The target is serine O-acetyltransferase from Bacteroides, possibly a single domain of it, with this sequence: MEVIRCIFFLMRSFPCFLIYWSLNADTKLLIQGDINRYGKKDTILSLHELLLNNPVFRRLFYVRIITESVIKYRMARWCYRPLDSLEISSTTGLIGRGLMVMHGYSTIIFCHSMGKNCTVYQNVTIGRGKKINGIDVPIIGDNVTIYAGAIVIGGVHIGDNVKIGAGAVVVKDVPENTTVVGGTIRMIKQE

The starting design is a 64-residue helical minibinder: MIDELADLAARYEADPDSEELYRRFLRLYRRLMNDDDISPATRKKIKEIFRRFERRRGQARERR

Folding the sequences together gives this model.
């Protein structure tokens, strides 16, 4: 069923194929990395399959395009409706390739910059907070994983290979290769 | 290309109103960070140049 549906609707993606082919090599590399995070080869059929079936991928695809060209974005955005509750932006436009947003519902990514191959779950807030050296949104490294419900705010630096546990609130720098966990549960016996 | 990145940073510090120099810096940084052939040590150096540049830029703009 999925394969037959995919082939049948190839023409729906055709305007996005045209825009994709027109993109700069650097932008194509970002999108190819994004496709690769789904375990797929970076072929036009993989792009079509993701656009057809994945509203989260649609959001990132349009973000990659608008970062290069508002005009190309305006031409492409009508092909597919992205996940409405997912927002992705950065003050520098520097979001590395291979961003994987898992589920994506109610996730806001507003960073200064983000490295390659990061993973961000649903109900995550990355955004504005305390200004540190004139920067008030997070600088996020490579291979960072941010689990569901976590909050990362302010001009903090998140090092490479950091894992931020579900529900954790991060308002300070996190060194590379570190796992941040949220508060320990408390069990209070009912009387 | 790492020398070119450092040169763009220095040139921007000399002309901080130049949106073109800032854009060129960001574009080169993006290209370098997408390059898989760069060693981890060199990649770390590139990130340090970027972090220092953005910190200085942020501090300069904060003074206003």
């Amino acid at each position: 069923m999925e394969v037959i549906r995919c082939i049948f609707f190839l023409m729906r993606s055709f305007p996005c194929f045209l825009i994709y082919w027109s993109l700069n090599a650097d932008t194509k590399l970002l999108i190819q990395g994004d496709i690769n995070r789904y375990g797929k080869k970076d072929t036009i059929l993989s792009l079509h399959e993701l656009l057809l079936n994945n509203p989260v991928f649609r959001r990132l695809f349009y973000v990659r395009i608008i970062t290069e060209s508002v005009i190309k974005y305006r031409m492409a955005r009508w092909c597919y409706r992205p996940l409405d509750s997912l927002e992705i932006s950065s003050t520098t436009g520097l979001i590395g390739r291979g961003l994987m947003v898992m589920h994506g519902y109610s996730t806001i990514i507003f960073c200064h910059s983000m490295g390659k191959n990061c993973t961000v779950y649903q109900n995550v807030t990355i955004g504005r907070g305390k200004k540190i050296n004139g920067i008030d949104v997070p600088i996020i490294g490579d291979n960072v994983t941010i689990y569901a419900g976590a909050i990362v705010i302010g001009g903090v630096h998140i090092g490479d290979n950091v894992k931020i546990g579900a529900g954790a609130v991060v308002v300070k720098d996190v060194p590379e290769n570190t796992t941040v966990v949220g508060g320990t549960i408390r069990m209070i016996k009912q009387e | 290309m790492i020398d070119e990145l450092a040169d763009l940073a220095a040139r921007y510090e000399a002309d901080p109103d130049s949106e073109e120099l800032y854009r060129r810096f960001l574009r080169l940084y993006r290209r370098l960070m997408n390059d898989d052939d760069i060693s981890p040590a060199t990649r770390k150096k590139i990130k340090e140049i970027f972090r220092r540049f953005e910190r200085r830029r942020g501090q300069a703009r904060e003074r206003r």

The site consists mostly of target loops. The binder's second helix lies against the target's Thr92, Gly93 and Leu94, and the loop that follows reaches the target's Arg97. The binder's third helix runs past the target's acidic Asp142, Asp160 and Glu176, then His112 and His157, and on to Asn133 and Gly134. The structures and binding effects described here may be plausible, but they are all predictions and none has been measured.

## Round 1: position 55

What happens when R55Y puts an aromatic ring in place of an arginine on the binder's third helix? The mutation is strongly favored by the calculation. Arg55 rests against only the target's Asn133, whereas Tyr55 also reaches Ile135 and Ile139. A broad, rigid ring probably covers these nonpolar side chains better than a flexible, charged chain can. The design with Tyr55 becomes the current lead.

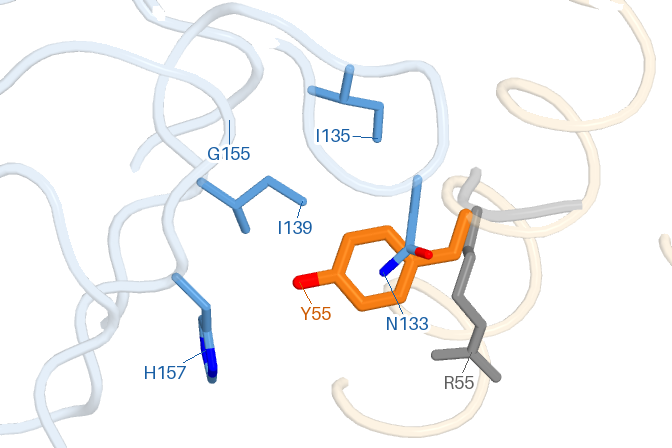
R55Y near the target's Asn133, Ile135 and Ile139, with the old side chain in gray, the new one in orange and target residues in blue. Each close-up shows one of several predicted models, with close polar atoms joined by dashes; some don't hold up in repeat predictions, and the text doesn't count them.

## Round 2: positions 7 and 33

How does the binder respond to D7S in its first helix together with M33R in its second? The calculation strongly disfavors the pair. Beforehand, Asp7 has no lasting contact with the target and Met33 only grazes the target's Arg97. Afterward, the binder cannot be placed with confidence, so there are no new contacts to read. A positive charge near the target's Arg97 and Lys116 could be repelled, but losing Asp7 might also unsettle the binder's own fold. Neither mutation is kept.

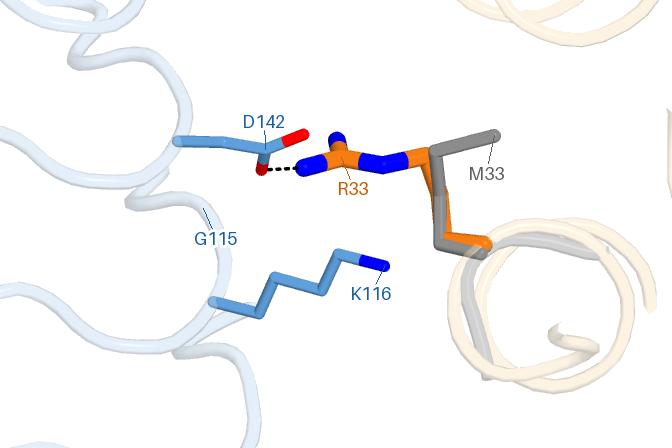
M33R beside the target's Gly115, Lys116 and Asp142.

## Round 3: position 54

What comes of E54S, which shortens an acidic side chain on the third helix? This mutation is favored by the calculation. Glu54 both leans on the target's His112 and hydrogen-bonds to it, while Ser54 makes just the hydrogen bond. Elsewhere, the binder's Arg43 loses its packing against the target's Lys116 and its salt bridge to Asp142, and the binder's Gln59 loses a hydrogen bond to the target's Asn133. These losses do not explain the gain, though a small, neutral residue may be easier to bury here. Ser54 joins Tyr55 in the current lead.

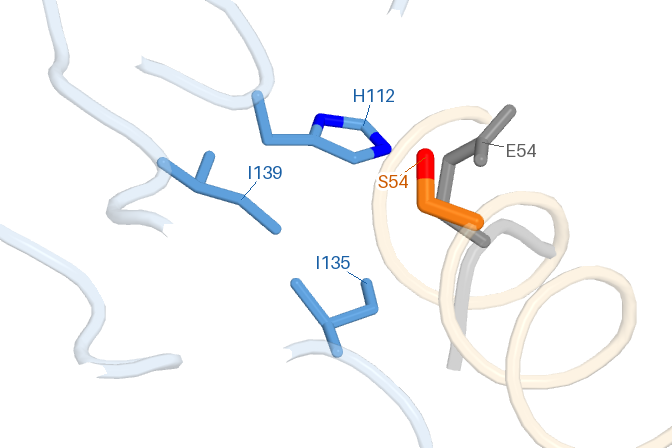
E54S with the target's His112, Ile135 and Ile139.

## Round 4: position 33

Does it matter if M33Q swaps methionine for a polar side chain of similar length? The calculation is essentially indifferent. Where Met33 brushes the target's Arg97, Gln33 hydrogen-bonds to the backbone of the target's Met114, and the binder's Arg30 gains a hydrogen bond to the target's Thr27. Polar groups must give up water to pair with each other, which may be why the new bonds bring no net benefit. The current lead keeps Met33.

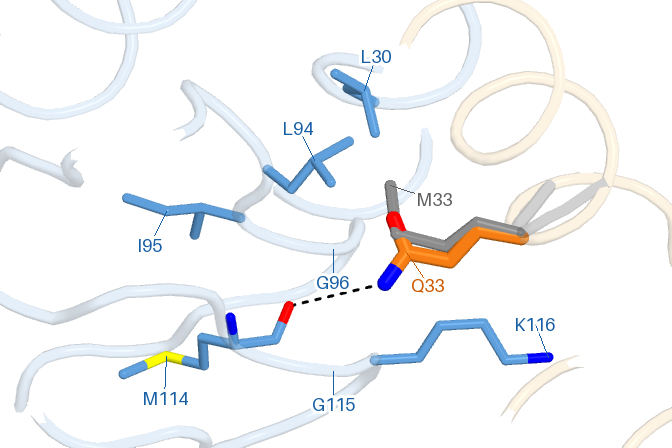
M33Q among the target's Leu94, Met114, Gly115 and Lys116.

## Round 5: position 55

What follows when Y55F removes the hydroxyl and leaves the ring? The change is heavily disfavored by the calculation. In the current lead, Tyr55 lies against the target's Asn133 and Ile135, but Phe55 touches only Asn133. Arginine also missed Ile135, so tyrosine's advantage may come from reaching that residue. No hydrogen bond is seen for the hydroxyl, which might instead extend the side chain or help position the ring. Tyr55 stays.

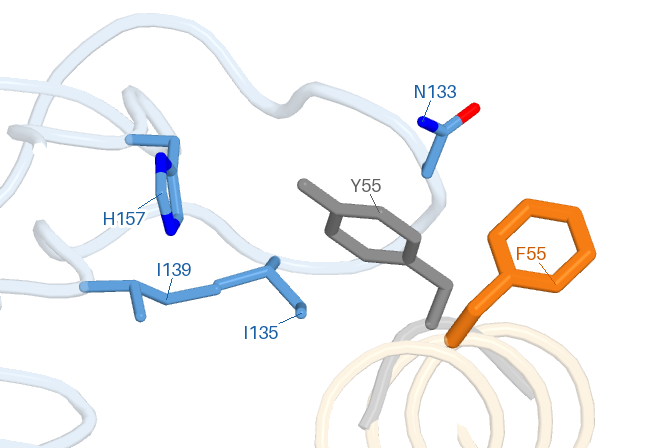
Y55F near the target's Asn133, Ile135, Ile139 and His157.

## Round 6: positions 44 and 51

What is the effect of removing two positive charges from the third helix with K44L and R51N? Together they are strongly disfavored by the calculation. Lys44 has only a glancing contact with the target's Glu176 at this stage, and Leu44 has no consistent partner. Arg51 lies against the target's Ile139 and His157 and hydrogen-bonds to the histidine, while Asn51 retains only the packing against His157. Weaker attraction to the target's acidic residues could contribute, as could asparagine's poor fit in helices, but the two mutations cannot be separated. Both are dropped.

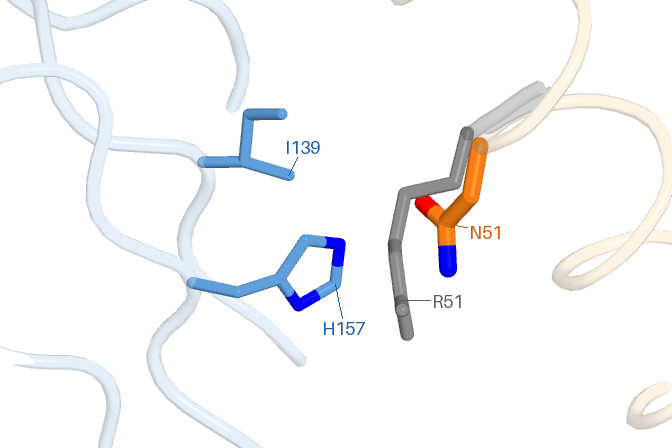
R51N beside the target's Ile139 and His157.

## Round 7: positions 36 and 47

How do two conservative swaps fare, D36N in the binder's loop and K47R in its third helix? The calculation disfavors this combination. Asp36 forms a salt bridge with the target's Arg97, which Asn36 reduces to a hydrogen bond. Arg47 bridges to the target's Asp142 and Asp160 just as Lys47 does.

Elsewhere, the binder's Met33 gains a backbone hydrogen bond to the target's Arg97, its Arg43 regains contact with the target's Lys116 and Asp142, and its Ser54 loses the bond to the target's His112. Losing the charge at position 36 is a plausible cause of the decline, although the bulkier Arg47 may share the blame. The current lead is unchanged.

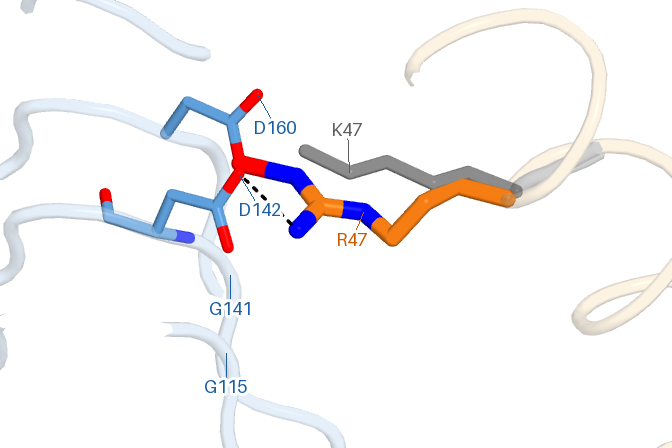
K47R facing the target's Asp142 and Asp160.

## Round 8: position 30

What does R30K do by exchanging one positive side chain for another on the second helix? It is neither favored nor disfavored by the calculation. Arg30 rests on the target's Leu94, and Lys30 keeps that contact while adding the target's Asp26 and Leu30. Both side chains have a long hydrocarbon stem that can lie against leucine, which may make them interchangeable here. Arg30 remains.

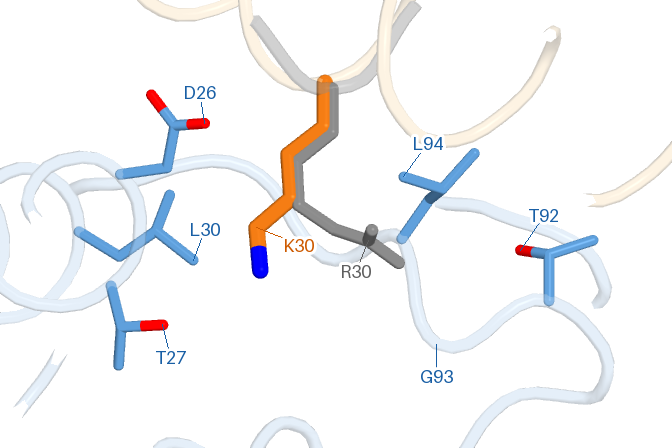
R30K with the target's Asp26, Leu30 and Leu94.

## Round 9: position 62

How much changes when E62R reverses a charge near the binder's C-terminus? Very little, according to the calculation. Glu62 lies against the target's Lys131, whereas Arg62 scarcely reaches it. Meanwhile, the binder's Arg43 recovers its packing against the target's Lys116 and its salt bridge to Asp142. A residue at the end of a helix can often turn toward water, which may spare it the cost of a like-charged neighbor. The mutation is not carried forward.

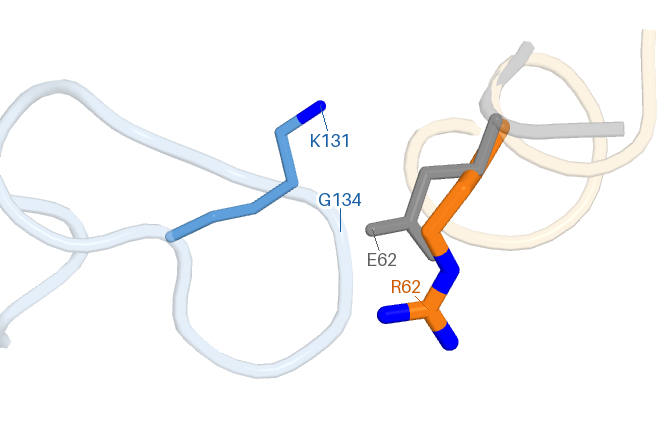
E62R near the target's Lys131 and Gly134.

## Round 10: position 47

And what if K47E reverses a charge earlier in the same helix? The calculation disfavors it strongly. Lys47 forms salt bridges with the target's Asp142 and Asp160, and with Glu47 no reliable bound arrangement emerges. The likely reason is that a carboxylate facing these aspartates turns attraction into repulsion. This agrees with round 7, where arginine preserves both the charge and the bridges. The current lead keeps Lys47.

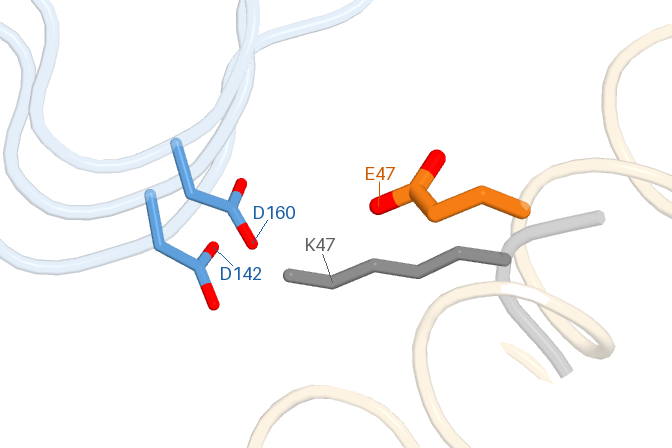
K47E with the target's Asp142 and Asp160.

## Round 11: positions 30 and 31

What happens when R30K returns alongside R31K? The calculation has no real preference between this design and the current lead. Lys30 sits on the target's Leu94 as Arg30 does, and position 31 only skims the target's Asp26 with either side chain. Charge and contacts are both preserved, which fits the unchanged outcome. Both arginines stay.

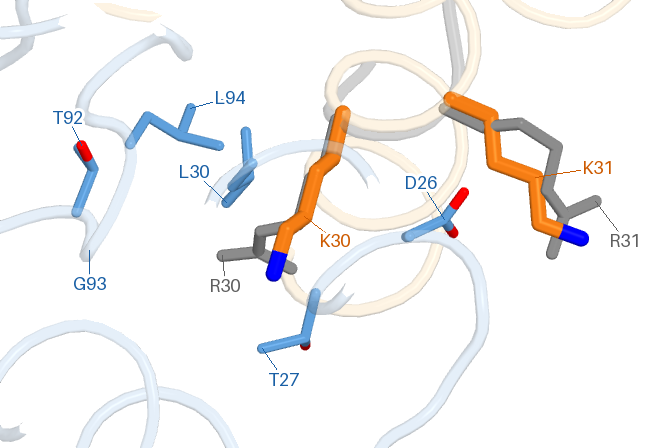
R30K and R31K near the target's Asp26, Leu30 and Leu94.

## Round 12: position 58

What results when G58Q adds a side chain to a glycine in the third helix? The mutation is sharply disfavored by the calculation. Gly58 makes only light contact with the target's Asn133, Gly134 and Ile135. Gln58 presses against Gly134 and Ile135 and hydrogen-bonds to the backbone of Gly134. The binder's Ser54 also gains packing against the target's His112, while its Glu62 loses contact with the target's Lys131.

The added contacts do not account for the decline. One possibility is that glycine lets the helix sit close to this target loop, and a larger residue forces it to shift. Gly58 is retained.

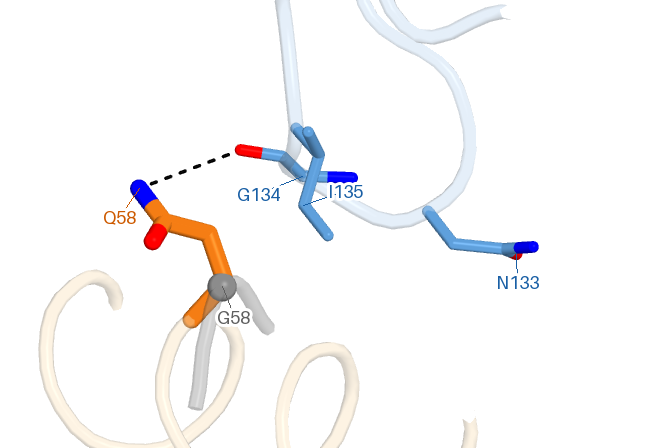
G58Q against the target's Asn133, Gly134 and Ile135.

## Round 13: positions 43 and 51

How does the third helix fare when R43W and R51V replace two arginines with hydrophobic residues? The pair is favored by the calculation. Arg43 sits close to the like charge of the target's Lys116. Trp43 instead packs against that lysine and hydrogen-bonds to the target's Asp142, so it plausibly relieves repulsion while suiting both neighbors.

Val51 keeps the packing against the target's His157 but gives up Arg51's hydrogen bond to it and its contact with Ile139. The binder's Ser54 also loses its bond to the target's His112. Since Asn51 loses the same contacts as Val51, those losses alone are unlikely to explain round 6. Neither mutation is tested alone, so the credit is shared, and both enter the current lead.

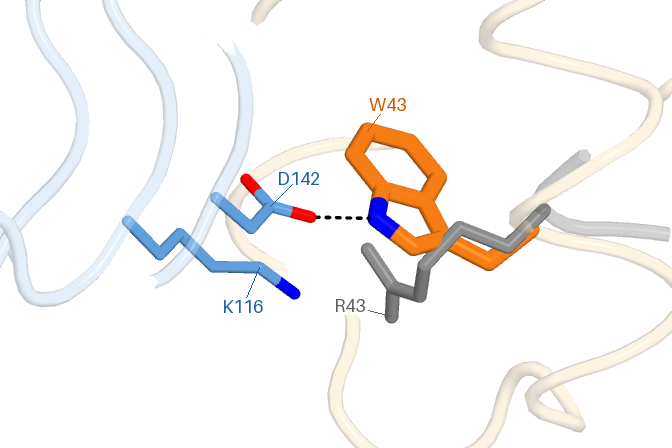
R43W beside the target's Lys116 and Asp142.

## Round 14: position 62

What difference does it make when E62Q removes a charge but keeps the side chain's shape? The calculation treats the two designs as about equal. Glu62 touches the target's Lys131 and Gly134, while Gln62 touches only Lys131, and the binder's Ser54 recovers its hydrogen bond to the target's His112. With negative, positive and neutral residues all faring alike, charge seems unimportant at position 62. The current lead keeps Glu62.

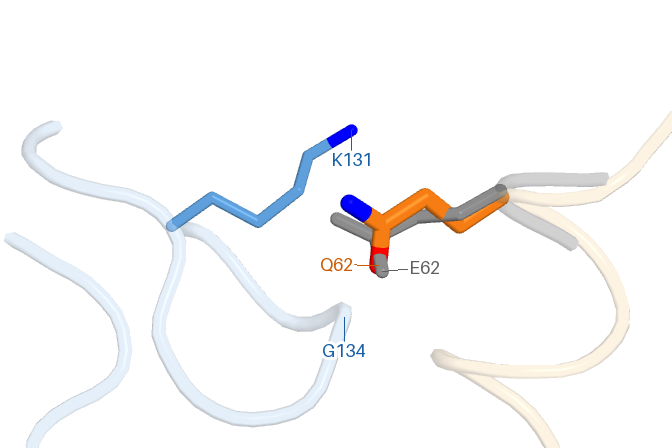
E62Q near the target's Lys131 and Gly134.

## Round 15: position 2

Does anything shift when I2V trims a side chain at the start of the first helix? The mutation comes out neutral in the calculation. Neither Ile2 nor Val2 makes sustained contact with the target, and so small a change away from the interface would be expected to matter little. Ile2 stays.

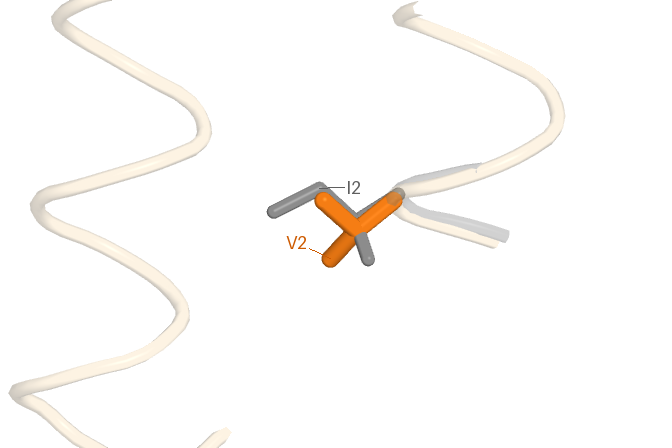
I2V, with no target residue close enough to be drawn.

## The resulting design

The best design overall carries R43W, R51V, E54S and R55Y. The calculation strongly favors it over the start, and its interface is predicted with confidence. Its sequence is: MIDELADLAARYEADPDSEELYRRFLRLYRRLMNDDDISPATWKKIKEIFVRFSYRRGQARERR

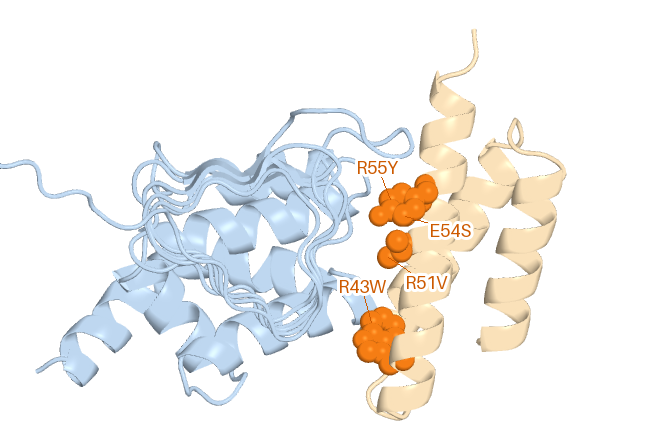
The whole complex, with the target in pale blue, the binder in pale orange and the side chains that differ from the start as orange spheres.

## What this target wants from a binder

The predictions favor a third helix that sets a positive residue, here Lys47, against the target's Asp142 and Asp160, and a tyrosine at position 55 against the target's Asn133 and Ile135. They favor small residues nearby, with serine at 54 and glycine at 58. Trp43, beside the target's Lys116 and Asp142, and Val51, on the target's His157, are favored as a pair.

The modelled interface also rests on the binder's Tyr29, Arg30 and Phe50, which gather around the target's Leu94, although of these only position 30 is varied. The binder's Asp36 pairs with the target's Arg97 and its Lys44 with the target's Glu176. Both charges look worth keeping, on the evidence of paired mutations only. Binder positions 2, 30, 31 and 62 tolerate the substitutions tried, and position 33 tolerates glutamine.

The predictions argue against an acid at 47, phenylalanine at 55 and a side chain as large as glutamine at 58, and also against the combinations D7S with M33R, K44L with R51N, and D36N with K47R. Across these rounds, matching charge and fitting the available space appear to count for more than adding hydrogen bonds.